# Fitting an antibody to the glycine-rich tail of a MoaD/ThiS family protein

A glycine-rich tail offers a binder little to grip. It has exposed backbone for hydrogen bonding, but nonpolar packing must come mostly from its neighbors. That was the problem posed by this MoaD/ThiS family protein from Pseudomonadota, whose tail follows a stretch of isoleucines and prolines. All structures and binding effects here were computed rather than measured, and could be mistaken.

Target: MKIKIKLFGNCKDIFHAPVLQINFAKGAKVKNIRNKLIEIIEKKYSSNKAYKDLIKKSAFCSEHDEIVNDTYVLNKDKMISIIPPIGGG

Starting antibody Fv: VH: EVQLQESGPSLVKPSQTLSLTCSVTGDSITSYYRNWIRKFPGNKLEYMGYILPNGNPFYNPSLESRISITRDTSKNQYYLQLNSVTTEDTATYFCARLDYRPNLLYWGQGTTLTVSS VL: QAVVTQESALTTSPGETVTLTCRSSTGAVTTGNYANWVQEKPDHLFTGLIGGTSNRAPGVPARFSGSLIGDKAALTITGAQTEDEAIYFCALAQNNRVVFGGGTKLTVL

Modelled complex:
């Protein structure tokens, strides 16, 4: 339902926060998080191409320190970390 | 204890491909950023590139046409390939781990490569 | 191309406080550059000291600290010791890449 997205590196600068809190439908996947972040960039930051590319290339980490791909289901997770390329932006 | 160890040839001829291995013990290469750095004669360091925890590589633009960084998670190893080497690629090559603080705390001992005809 | 500039050499004495600096040709160094400080001792012995501007790596003596001073990143050694004689490199993250400075040779007399 409500997921905390912990922002590392240049993601904090893009979204002006260390953490985002976003509601997702039950059974949401990491892909839904990635797509939502891209949607925010498209609507709020003039679809900045470098920002979208950084999000597309970022890794995600569960709250149990496991790297997860876009098919990972968020059933028990309350927090997900995004790990971007170094120095992007 | 985390340890990184470079291995590969010490001599390569111009136009050949340089291939190096970083063997990691004490943690998983799927944690943190995994880097290649080289030190030229004359004390200059060059950051060559890295891979993200998911395996996606990022390269120094000056090397982008010639470099490849890959990994084998089952061996806990990651690799540097540099194509079409010249004598200007003569350097000591290091692998290093960058954590999320970020800190470049752990480095390999380095392996010296000479490019000579 | 970004150039990262450090003092080429500094001399200090045991017990003194010394500050090494790291400047970028592209502008002021900020926390977004994630300044790293790395020590090189003889035989290519590299170890990280400071990352993310001020985060001391585990096992690094407390006399090493990192900060921003004006437009530069800084490494301060409070109470230098003879074993601190080494070359110190800074690295800055910029535009999806990392750029190293030329290194500062610290002599402790």

HC and LC mark the antibody's heavy and light chains, each numbered sequentially. Residues without either label belong to the target.

In the starting model, HC Y33, HC Y50 and HC L98 surrounded I86, while HC Y100 lay against F8 and I83. LC N95 and LC N96 hydrogen-bonded to the tail's backbone. Each variant added one swap to the running best and was compared with it.

## HC P53L

Predicted affinity was essentially unchanged with HC P53L. The CDR-H2 proline had packed against I67 and I83, and leucine kept both while reaching A59. Nearby, HC L52 traded P85 for A59. The patch seemed to accept either nonpolar side chain, and proline stayed.

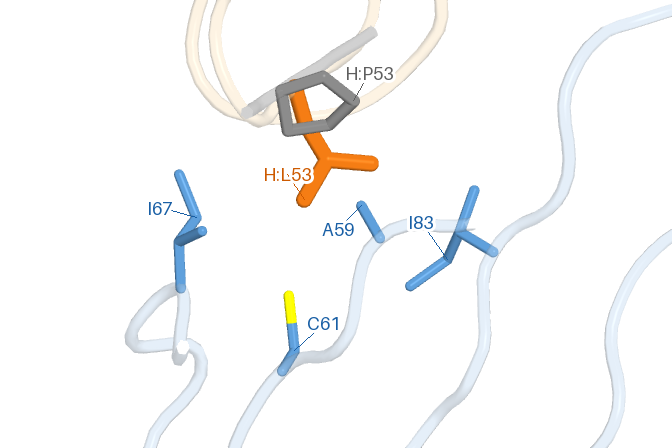
HC P53L beside A59, C61, I67 and I83, with the old side chain gray, the new one orange and target residues blue. These views use one predicted model apiece and draw its polar contacts as dashes; the description keeps to bonds found in a majority of the models.

## HC S31R

HC S31R was favored by the calculation and became the running best. The CDR-H1 serine had made no lasting contact, and arginine only grazed D65. Elsewhere, LC Y34 gained packing with N10 and a hydrogen bond to D13. A positive charge suits an acidic neighbor, but so faint a contact left the cause uncertain.

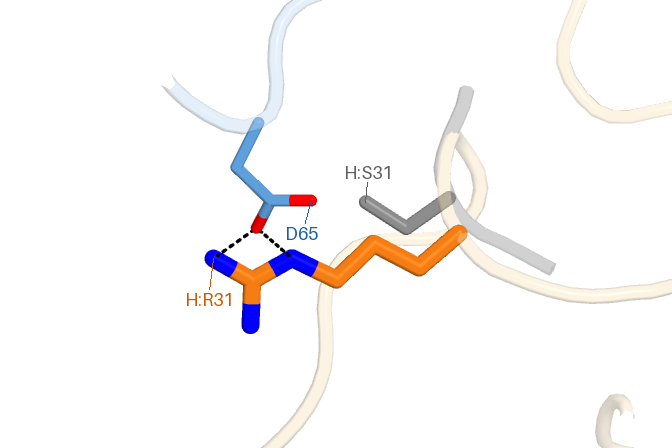
HC S31R with target D65.

## HC P102T

Predicted affinity increased with HC P102T, which was carried forward. Neither residue at this CDR-H3 position touched the target consistently. However, HC R101 now packed against F8, and HC N54 and HC N56 hydrogen-bonded to the backbone of S58 and K57, respectively, while LC Y34 lost N10. Removing proline's backbone constraint may have let the loop settle differently.

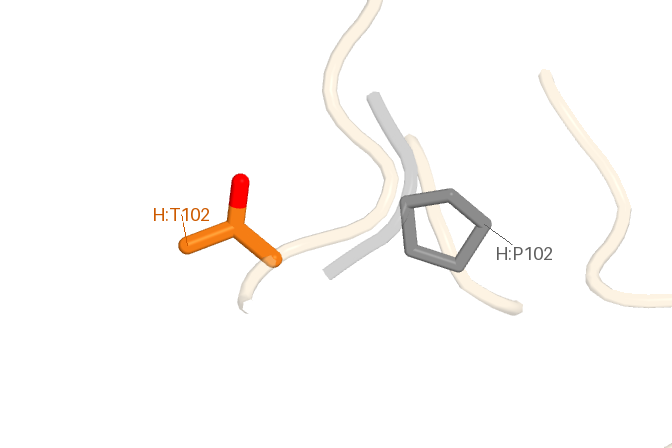
HC P102T, with the old binder overlaid on the new pose and no target residue near enough to draw.

## HC P53D

The calculation strongly disfavored HC P53D, so it was dropped. Proline had been nestled against A59, I67 and I83, whereas aspartate held none of them. HC L52 also lost P85, and the backbone bonds from HC N54 and HC N56 disappeared. Since leucine had been tolerated, the likely problem was charge: a carboxylate is costly to strip of water against a nonpolar patch.

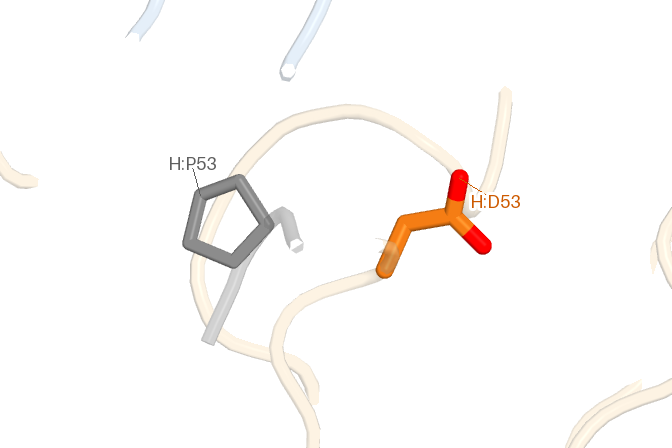
HC P53D, with the old binder overlaid on the new pose and no target residue within drawing range.

## LC N96Y

The LC N96Y variant was expected to be a stronger binder and became the running best. The CDR-L3 asparagine had hydrogen-bonded to the backbone of G87 and G88. Tyrosine kept the main-chain bond to G87, packed against K57, P85 and G88, and hydrogen-bonded to D53 and the L54 backbone.

Its broad ring and polar tip apparently let it bridge the tail and the neighboring helix. This seemed to outweigh losing the bond to G88 and those from HC N54 and HC N56.

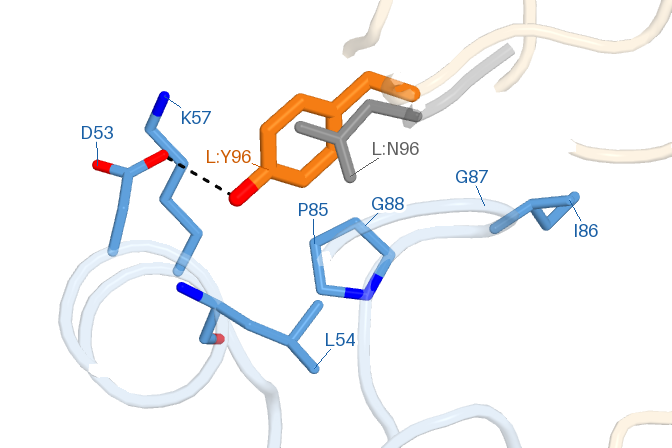
LC N96Y among D53, L54, K57 and the tail from P85 to G88.

## HC R31G

HC R31G made no appreciable difference to predicted affinity, and arginine was retained. By now, arginine packed against D65, formed a salt bridge with it and hydrogen-bonded to its backbone. Glycine gave all of this up at no evident cost. The salt bridge therefore seemed dispensable, perhaps because water competes well for such charges, and it was a poor explanation for the earlier gain over serine.

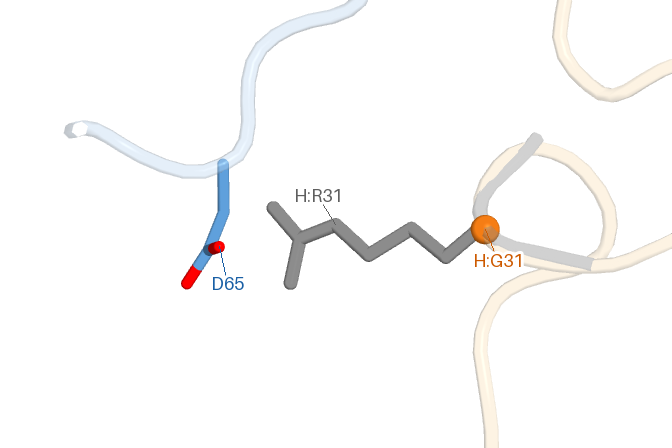
HC R31G near target D65.

## LC V98I

The calculation was indifferent to LC V98I, leaving valine in place. Valine in CDR-L3 had only brushed I86. The longer isoleucine packed against it, and LC R97 gained a main-chain hydrogen bond to the same residue. With I86 already well surrounded, further contact may have had little to add.

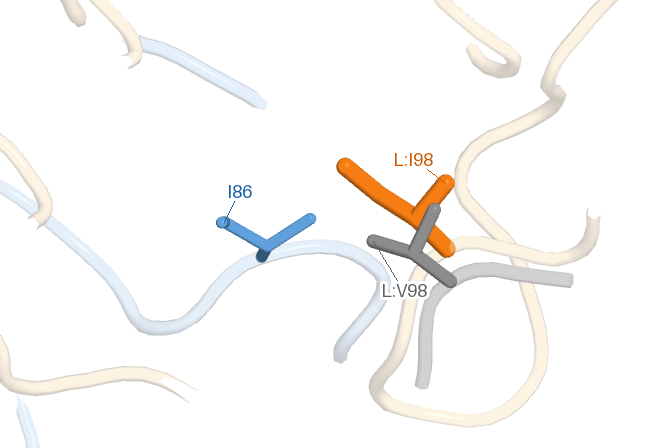
LC V98I next to target I86.

## LC A93V

LC A93V was expected to reduce affinity and was set aside. Alanine had lightly touched I86 and G87, while valine packed against I86. Although HC N56 regained its bond to K57 and LC Y96 packed on G87, LC N95 lost its main-chain bond to G87, and LC Y96 lost its bonds to D53 and L54. The branched side chain probably nudged CDR-L3 out of its hydrogen-bonding alignment.

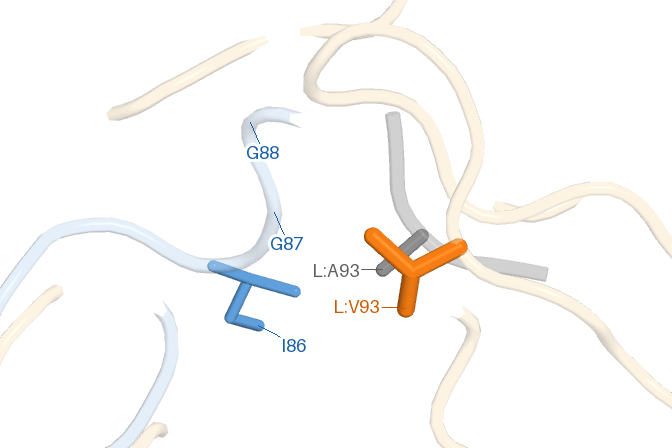
LC A93V alongside I86, G87 and G88.

## HC L52Y

Predicted affinity decreased sharply with HC L52Y, so leucine remained. Leucine had rested against S58 and P85. Tyrosine kept those contacts, added A59, I83 and P84, and hydrogen-bonded to the backbone of A59 and I83, while HC P53 lost I83. These contacts did not readily explain so large a drop. The ring may have been too bulky, wedging in at its neighbor's expense.

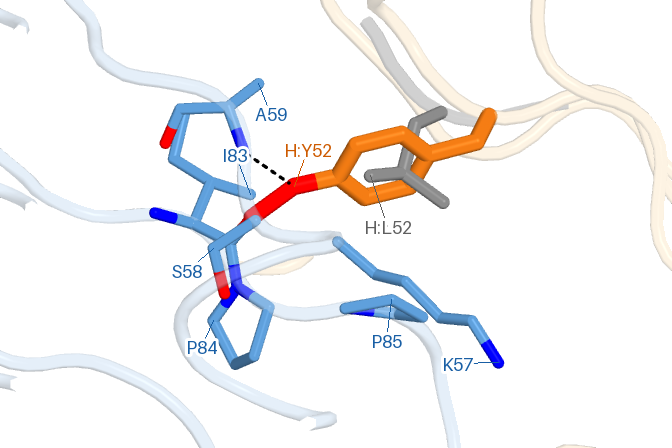
HC L52Y with K57, S58, A59, I83, P84 and P85.

## HC R31K

With HC R31K, the antibody was predicted to bind about as tightly as before, and the swap was not adopted. Lysine preserved the packing and salt bridge with D65 but lacked arginine's backbone hydrogen bond. Like the glycine result, this suggested that little depended on the details of that contact.

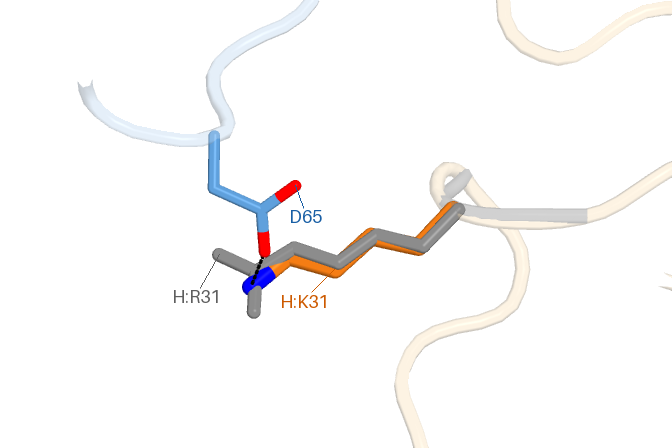
HC R31K and target D65.

## LC R97E

LC R97E left predicted affinity about level, and the running best stood. Arginine and glutamate both made only glancing contact with I86. Tolerance of a full charge reversal suggested that this CDR-L3 side chain mostly faced solvent.

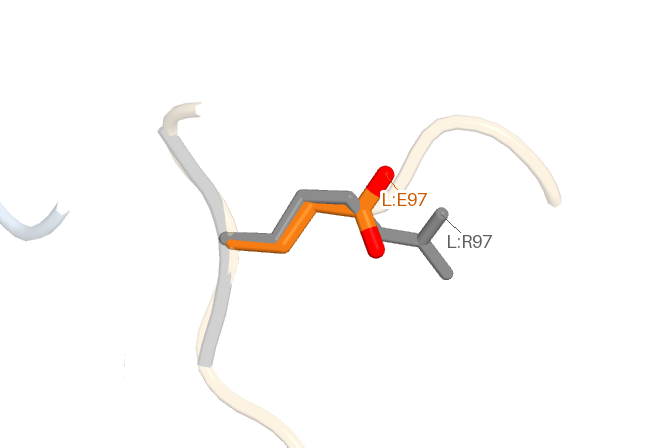
LC R97E, with no target residue close enough to be shown.

## LC Q94T

Neither favored nor disfavored by the calculation, LC Q94T was not kept. Glutamine had skimmed G87, and the shorter threonine did the same. Glycine offers no side chain to pack against, which may be why the two polar residues were interchangeable.

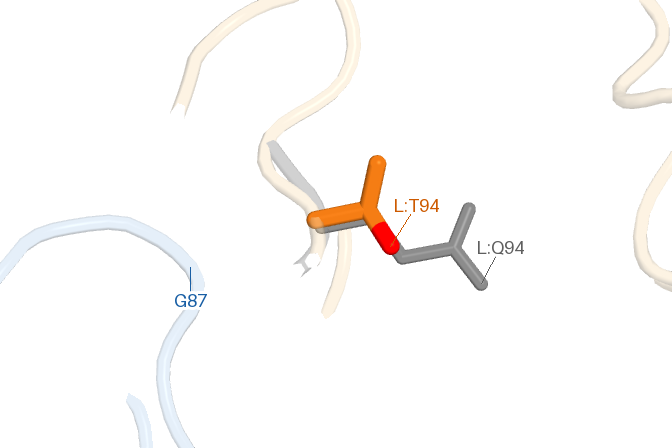
LC Q94T beside target G87.

## HC Y100Q

The HC Y100Q variant was predicted to bind more weakly, so tyrosine stayed in CDR-H3. Both residues packed against F8 and I83, and the identity of the partners therefore could not explain the loss. A flat aromatic ring probably complemented these hydrophobic residues better than a flexible, polar amide did.

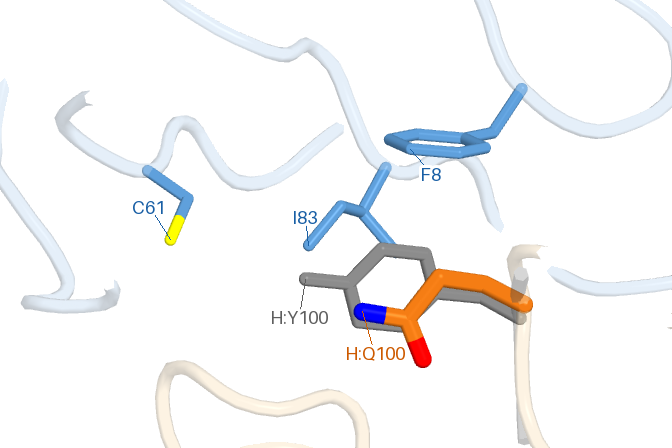
HC Y100Q facing F8, C61 and I83.

## LC V98L

Predicted affinity held steady with LC V98L, and valine was again retained. Like isoleucine, leucine turned a marginal contact with I86 into packing, accompanied by the main-chain bond from LC R97. HC L52 also picked up A59. The position appeared to accommodate a larger aliphatic residue without rewarding it.

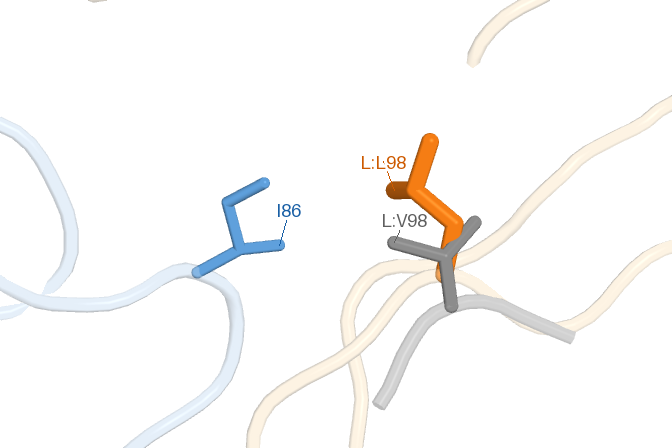
LC V98L against target I86.

## HC F58L

HC F58L was expected to have little effect on affinity and was not carried forward. The CDR-H2 phenylalanine had packed against K57 and P85, while leucine reached only P85. Nonpolar contact with the proline seemed sufficient, possibly because LC Y96 also covered K57.

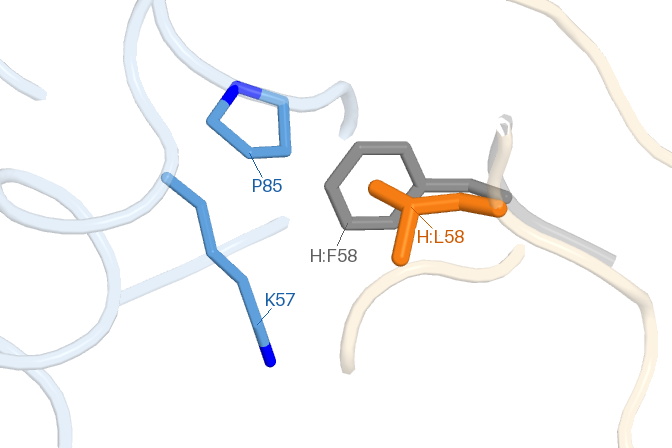
HC F58L with target K57 and P85.

## The resulting antibody

The best design combined HC S31R, HC P102T and LC N96Y. It was predicted to bind far more tightly than the starting antibody, with a confidently modelled interface.

Final sequence: VH: EVQLQESGPSLVKPSQTLSLTCSVTGDSITRYYRNWIRKFPGNKLEYMGYILPNGNPFYNPSLESRISITRDTSKNQYYLQLNSVTTEDTATYFCARLDYRTNLLYWGQGTTLTVSS VL: QAVVTQESALTTSPGETVTLTCRSSTGAVTTGNYANWVQEKPDHLFTGLIGGTSNRAPGVPARFSGSLIGDKAALTITGAQTEDEAIYFCALAQNYRVVFGGGTKLTVL

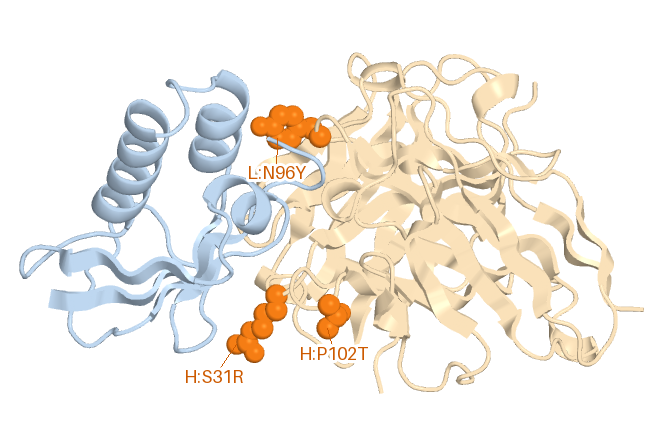
The whole final complex, with the target pale blue, the binder pale orange and side chains that differ from the start as orange spheres.

## What this target wanted from a binder

The predictions favored nonpolar cover around F8, I67, I83, P85 and I86, combined with hydrogen bonds to the tail's backbone. HC Y33, HC Y50, HC L98, LC Y34 and LC N95 supplied much of the modelled interface, though none was varied.

Among the tested positions, the calculation preferred tyrosine at LC 96 to link tail and helix, tyrosine at HC 100 against F8 and I83, and a nonpolar proline or leucine at HC 53. Threonine was favored over proline at HC 102, apparently indirectly. Arginine was favored over serine at HC 31, but lysine and glycine matched it later. HC 58, LC 94, LC 97 and LC 98 tolerated the swaps tried.

The predictions argued against negative charge at HC 53, a polar amide at HC 100, and extra bulk in place of HC L52 or LC A93. At those last two positions, closer contact with the target came with lower predicted affinity, so the better guide was whether a side chain fitted without disturbing its neighbors.